The target is a PTS EIIA type-4 domain-containing protein from Erysipelotrichales.

Target sequence: MNQIIIAAHGRLAAGMKETLEFFGARNIIILEQTAQETGFEDKAEQILRECAGQNCIVFTDLYGGSVNQIFFKNLRDHAFHLITGMNLAMILECAFTETDLDASQLKEIIANACRQTCYMNDLLTSGGEDDD

Starting minibinder sequence: SVEEAAGRFERRFEVVLRRAEPLPEADRREVARIISEAIRRMRRIIKKYEGKPEDDRFAEFEVSVVFYKAIREAQEVIRRAEEAMRRQ

Here is the predicted structure of the unmutated complex.
């Protein structure tokens, strides 16, 4: 079973966890970096040590942001999967996968989730016509 | 493709069905009914857009609408049944 960690700025991780659980996701740990944060790096390392032996998948918000950087540095000393630029679709698919996900499967999930990031107005002109 | 998207959604339905296995029979049947209806609707959407590659993105959207509605409904049945079991 995959252990999901959502690490993000502000209240984003808590909101994502709540939404994901509404859709049936389980087994989600969050880590929040806030303006008052002291010890975020230590907490990140502690969570990774506590998840040792599990297939841990960490999601961060901003590519190159401080949360992403902290977890990226930890790849040197800890075994886990790290994904950034997260959205609900990719996390939900991971949460519904009962077998341990590997890198190839995670890359496929990311690609499929990114298809859901799109300019929806394009659907009005090509796919919205039902007339025959 | 709409077929690839539907395949991914069907695999998620399998997980939901397994989660419903320990529930009372009435609740298991309701989850199964919701999922069966969703699968039938997705198959109709796939057939409707057969041979229309320019509409594939809209077809994917339509099966996604079906999926998220079904998963929400099925998870609500499971959640309520699990709460009722804990009160026993």
């Amino acid at each position: 079973m995959n252990q999901i960690i959502i690490a993000a700025h502000g209240r984003l991780a808590a909101g994502m966890k709540e939404t994901l659980e509404f859709f049936g996701a389980r087994n989600i740990i969050i880590l929040e970096q806030t303006a008052q944060e002291t010890g975020f790096e230590d907490k990140a390392e502690q969570i990774l040590r506590e998840c040792a032996g599990q297939n841990c998948i960490v999601f961060t918000d901003l590519y190159g942001g401080s949360v992403n950087q902290i977890f990226f540095k930890n790849l040197r000393d800890h075994a886990f999967h790290l994904i950034t630029g997260m959205n609900l679709a990719m996390i939900l698919e991971c949460a519904f996968t009962e077998t341990d996900l590997d890198a190839s499967q995670l890359k496929e999930i990311i690609a499929n989730a990114c298809r859901q990031t799109c300019y929806m107005n394009d659907l009005l002109t090509s796919g919205g016509e039902d007339d025959d | 493709s709409v077929e690839e998207a539907a395949g991914r959604f069907e695999r998620r339905f399998e997980v939901v069905l397994r989660r419903a296995e320990p529930l009372p029979e009435a609740d298991r049947r309701e989850v199964a009914r919701i999922i069966s209806e969703a699968i039938r609707r997705m198959r109709r959407i796939i057939k409707k857009y057969e041979g229309k590659p320019e509409d594939d993105r809209f077809a994917e959207f339509e099966v996604s609408v079906v999926f998220y509605k079904a998963i929400r409904e099925a998870q609500e049945v499971i959640r309520r049944a699990e709460e009722a079991m804990r009160r026993q």

All structures and outcomes described here are computed predictions that have not been verified by experiment.

The first variant carries F58L in binder helix 3, where the phenylalanine rests against target L123, G127 and G128. The predicted verdict is neutral for binding, and the starting design is kept. Leucine only grazes target L123, S126 and G127, and binder V16 loses contact with target F96. Close packing at position 58 therefore seems to contribute little.

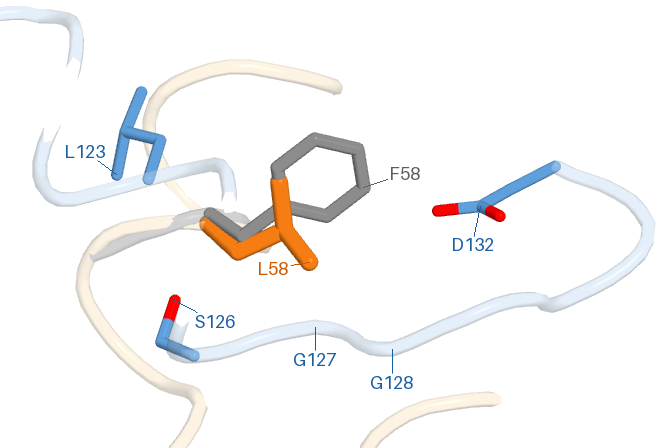
F58L near target L123, S126, G127 and G128, with the old side chain in gray, the new one in orange and target residues in blue. Only one of the repeated predictions is pictured each time, with dashes for its possible hydrogen bonds; some don't hold up in repeat predictions, and the text doesn't count them.

F61Y alters a helix 3 ring that lies against target M120 and L123. With this mutation present, the binder's hold is predicted to stay about the same, so F61 remains. Tyrosine meets the same residues, suggesting that the ring makes the contact and the hydroxyl adds little.

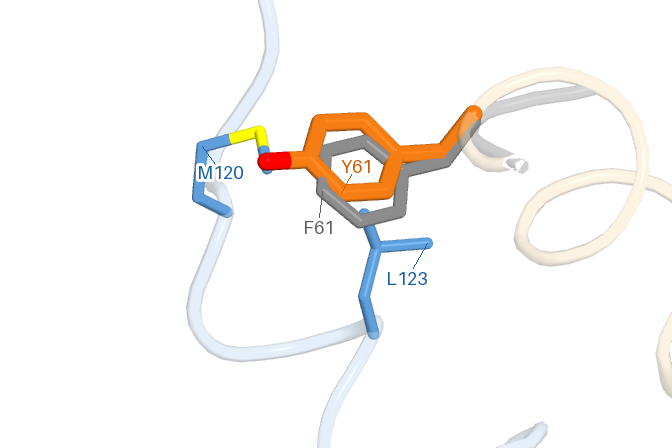
F61Y beside target M120 and L123.

R57M and F58I change neighboring residues in helix 3. Binder R57 hydrogen-bonds to the backbone of target R115, close to its like charge, while F58 touches target L123, G127 and G128. With both mutations in place, predicted binding stays level, and neither is kept. Methionine contacts target C118, isoleucine brushes target L123, and binder Y68 gains target L92 as V16 leaves target F96. Relief of charge repulsion may offset the lost hydrogen bond and packing.

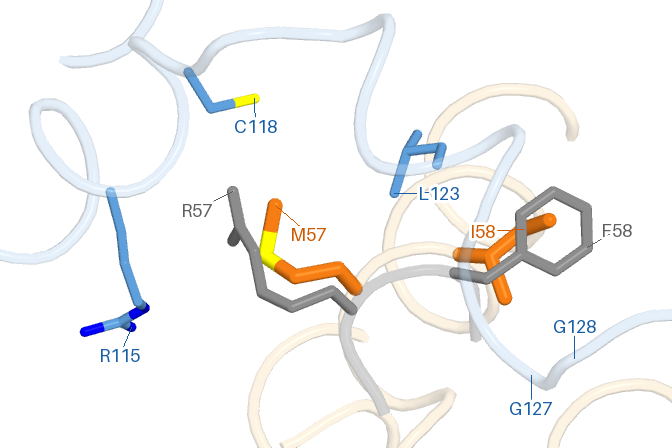
R57M and F58I with target R115, C118 and L123.

R19V replaces a helix 1 arginine that hydrogen-bonds to the backbone of target G24 and lies against target R26 despite their shared charge. The change is predicted to destabilize binding and is dropped. The variant cannot be placed reliably on the target, so its contacts are unknown. A short, branched valine may lack the reach that this position needs.

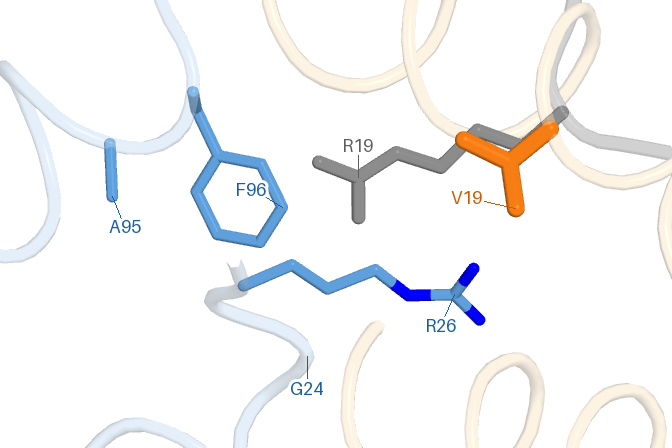
R19V with target G24, R26 and F96.

R12I, also in helix 1, replaces an arginine that packs against target E93 and F96 and forms a salt bridge with E93. Provided R12I is present, the binder's hold is predicted to tighten greatly, and this becomes the best design so far. Isoleucine retains only the F96 contact. Binder R19 now reaches target F96 and Q75 reaches target F23, while V16 loses F96. A compact hydrophobic side chain probably suits the aromatic surface of F96 well enough to outweigh the salt bridge.

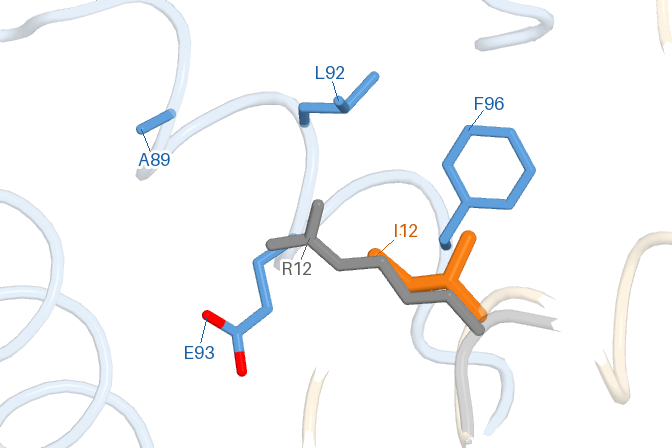
R12I with target L92, E93 and F96.

Y68L and R72Y fall in helix 3, where Y68 touches target F23 and R72 touches target F22 and F23. With the pair in place, modelled binding is about level, and the pair is set aside. Both new side chains keep those partners, while binder F58 loses target G128. These target rings appear to accept more than one kind of nonpolar surface, although opposing effects could be cancelling.

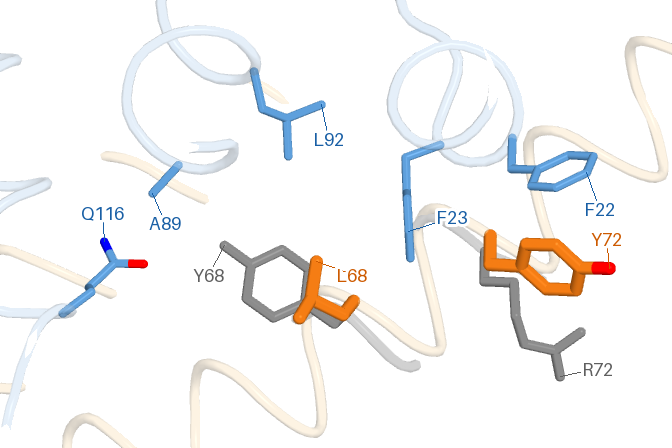
Y68L and R72Y with target F22, F23 and L92.

E62Y changes a helix 3 glutamate that has no persistent contact with the target. The computed verdict is neutral for binding, and E62 stays. Tyrosine finds no lasting partner either, which probably explains why exchanging a charge for a ring matters so little.

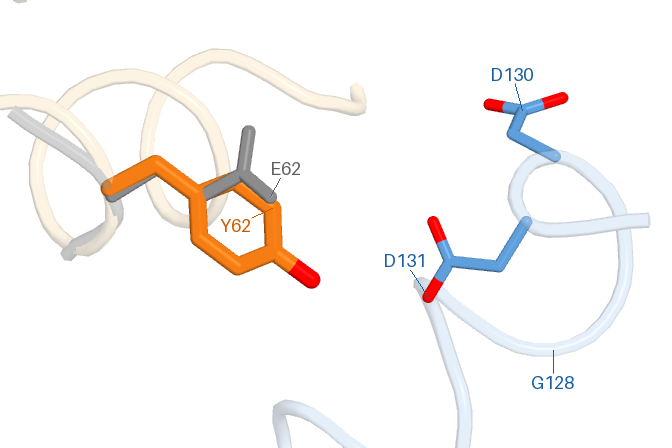
E62Y with target G128, D130 and D131.

The next variant combines Y68W and Q75L in helix 3. Both original residues touch target F23, and Q75 also meets target G24. When both mutations are present, the hold is predicted to loosen sharply, and the variant is discarded. Tryptophan contacts target F23 and L92, and leucine keeps the glutamine's partners, but binder I71 loses target F23 and F58 loses target G128. The bulky indole may disturb neighboring packing, or leucine may fit poorly beside G24; their effects cannot be separated.

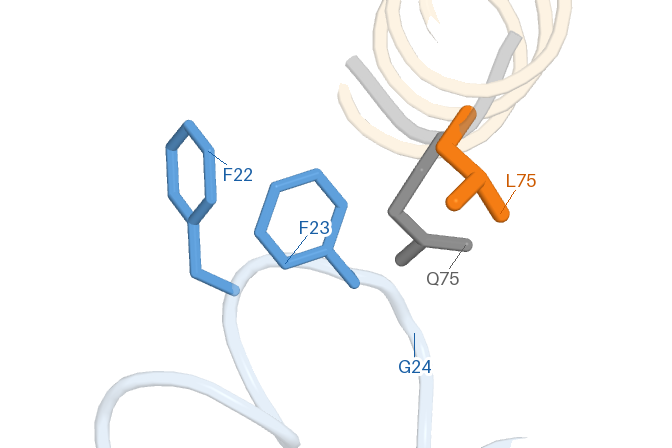
Q75L with target F22, F23 and G24.

D55K and I71L alter a binder loop residue that skims target S126 and G127 and a helix 3 residue that rests on target F23. With both in place, predicted binding rises, and they join R12I in the best design so far. Lysine packs against target G127, and leucine spans target F23 and F96. Bridging the two rings may fill the hydrophobic interface better, while a positive charge may suit the target's acidic tail. Either mutation could account for the gain.

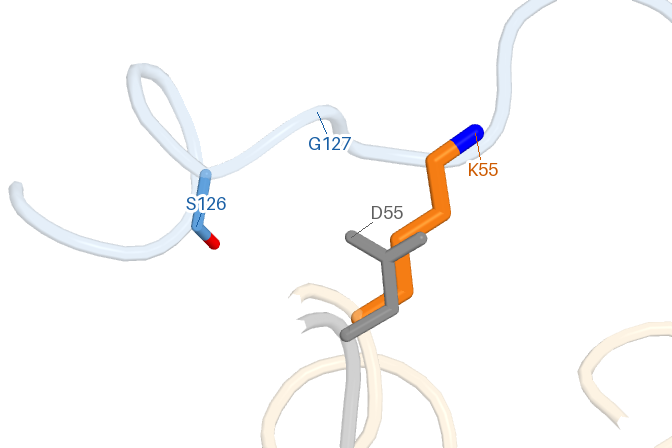
D55K beside target S126 and G127.

D56E and Q75A both lie in helix 3, where D56 lightly touches target R115 and Q75 packs against target F23 and G24. The pair is predicted to stabilize binding and is carried forward. Glutamate has no steady partner, and alanine keeps F23. Binder Y68 and L71 gain target L92 and K55 gains target G128, although R79 loses a hydrogen bond to the backbone of target F22. A smaller residue at 75 may let the helix settle more snugly, but neither mutation is tested alone.

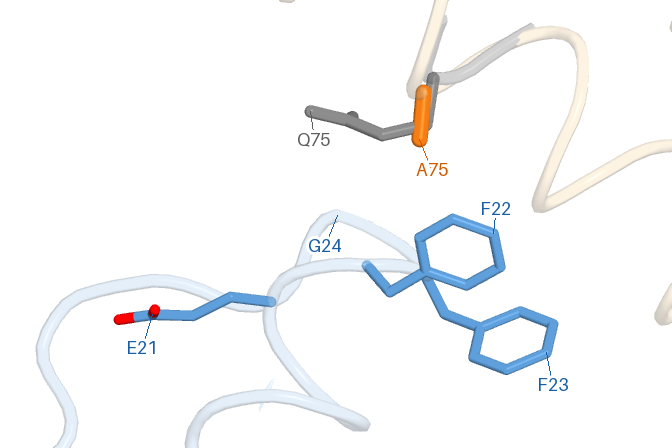
Q75A with target F22, F23 and G24.

Y68H replaces the helix 3 tyrosine, which now contacts target F23 and L92 and hydrogen-bonds to target Q116. With histidine present, the hold is expected to loosen relative to the best design so far, so Y68 is retained. Histidine keeps only F23, and binder K55 loses target G128. A smaller, more polar ring probably covers this hydrophobic patch less well. The earlier tolerance of leucine, alongside R72Y, suggests that nonpolar character may matter more than the hydrogen bond.

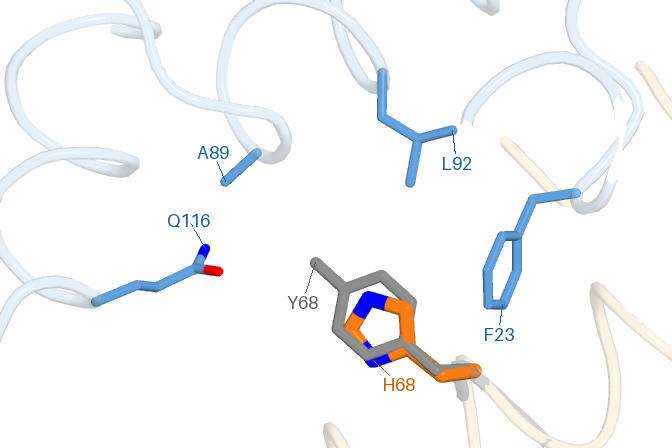
Y68H with target F23, L92 and Q116.

R44K changes a helix 2 residue with no stable target contact, and the accompanying F58Y changes a helix 3 ring resting on target L123. With these in place, computed binding stays level, and neither is adopted. Lysine 44 likewise finds no partner. Tyrosine touches target L123, G127 and G128, and binder K55 also reaches G127. Extra contact with this glycine-containing tail seems to bring little, perhaps because the tail is flexible.

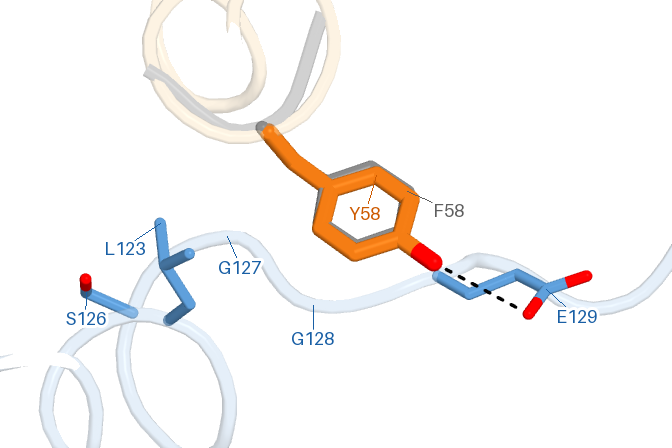
F58Y with target L123, G127 and G128.

R8Q is paired with K55T. In helix 1, R8 packs against target E93 and N112 and forms salt bridges with target E93 and E108; in the binder loop, K55 touches target G128. The predicted verdict is destabilizing for binding, and both original residues stay. Glutamine contacts and hydrogen-bonds to E93 but forms no salt bridges, and threonine only skims target S126. Losing positive charge near acidic parts of the target is a plausible cause, though each mutation's share is unknown.

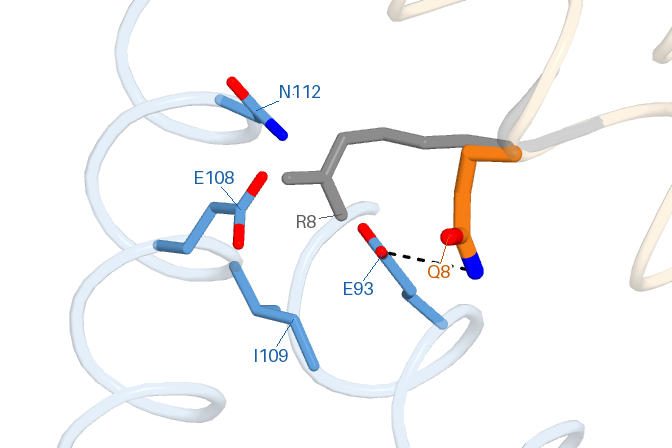
R8Q with target E93, E108 and N112.

V16A in helix 1 comes with F58L in helix 3. In the best design so far, V16 touches target F96 and F58 touches target L123. Provided both mutations are present, the predicted hold remains much the same, and they are not carried forward. Alanine makes no lasting contact, leucine grazes L123, and binder K55 loses target G128. Both original contacts appear dispensable, perhaps because other binder residues also cover F96 and L123.

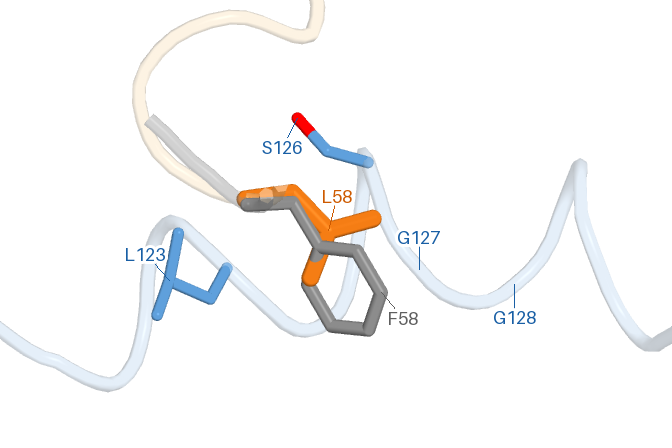
F58L with target L123, S126, G127 and G128.

A5L and R19Y are both in helix 1. A5 has no steady partner, whereas R19 hydrogen-bonds to the backbone of target G24 and lies against target R26 and F96. With the two in place, predicted binding stays level, leaving the best design so far unchanged. Leucine brushes target N112 and Q116, tyrosine keeps R26 and F96 without the hydrogen bond, and binder K55 loses target G128. Unlike valine, tyrosine may be long enough to stand in for arginine, and it avoids the repulsion from R26.

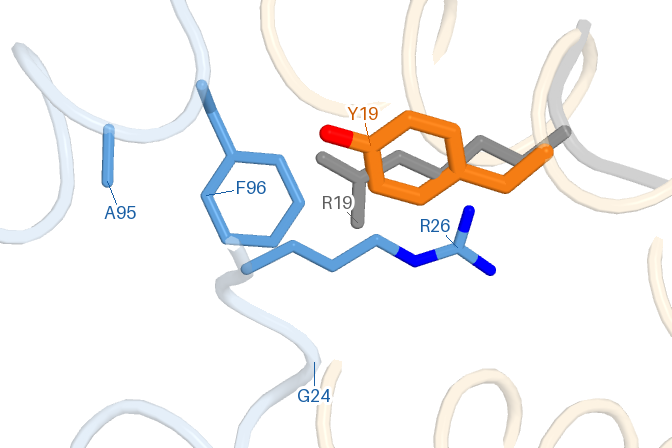
R19Y with target G24, R26 and F96.

R8E and R19L replace two helix 1 arginines, the first salt-bridged to target E93 and E108 and the second contacting target G24, R26 and F96. The combination is predicted to be strongly destabilizing for binding and is rejected. Glutamate sits against the like-charged E93, and leucine retains just a glancing contact with F96. Repulsion at position 8 and lost reach at 19 may both contribute, in keeping with the earlier variants at these sites.

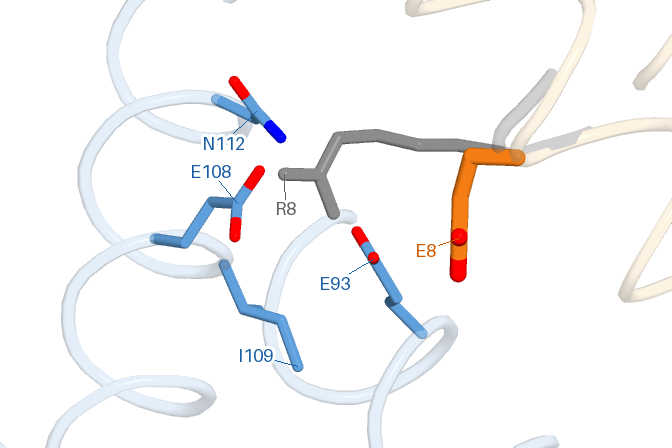
R8E with target E93, E108 and N112.

E54D and E62I alter a binder loop residue that grazes target S126 and a helix 3 residue without a lasting partner. When both are present, the hold is predicted to be about unchanged, and neither is kept. Aspartate still grazes S126 and isoleucine makes no steady contact, so both positions appear peripheral.

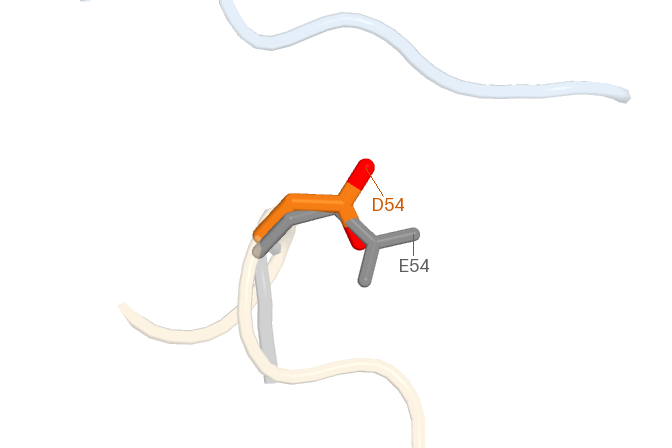
E54D, with no target residue near enough to be drawn.

The best design overall carries R12I, D55K, D56E, I71L and Q75A. It is predicted to bind far better than the starting design, and its interface is modelled with confidence.

Final sequence: SVEEAAGRFERIFEVVLRRAEPLPEADRREVARIISEAIRRMRRIIKKYEGKPEKERFAEFEVSVVFYKALREAAEVIRRAEEAMRRQ

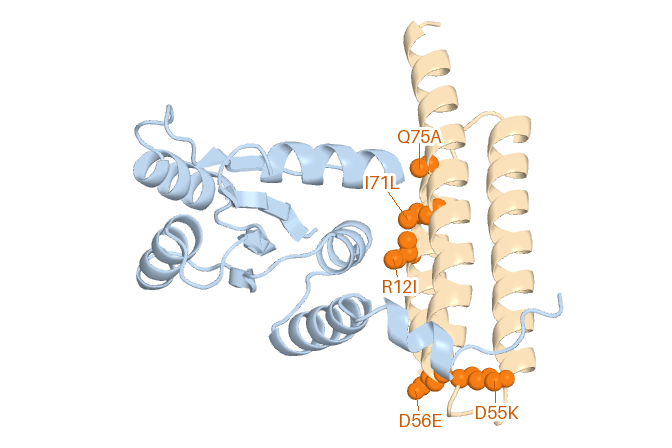
The whole final complex, with the target in pale blue, the binder in pale orange and side chains that differ from the start as orange spheres.

The predictions favor a binder whose helices 1 and 3 cover the hydrophobic surface formed by target F22, F23, L92 and F96. The clearest preference is for a compact hydrophobic residue, isoleucine, at binder position 12 against F96. Tyrosine suits position 68, where it reaches target F23, L92 and Q116. Leucine at 71 and a small alanine at 75 also fit this surface, and lysine at 55 meets the target's tail, although the support for each comes from paired mutations.

Around this core, the predictions favor arginine at binder position 8, facing target E93 and E108, and a long or aromatic side chain at 19 that reaches target R26 and F96. Binder F61 covers target M120 and L123, where tyrosine serves about equally well. Salt bridges from binder R18, K48, E60 and E82 to target E98, D131, R115 and R26, respectively, are present but untested, and binder positions 16, 54, 58 and 62 tolerate the changes tried. The choices to avoid are valine at 19 and histidine at 68 and, on the weaker evidence of paired mutations, a neutral or acidic residue at 8, leucine at 19, and tryptophan at 68 combined with leucine at 75.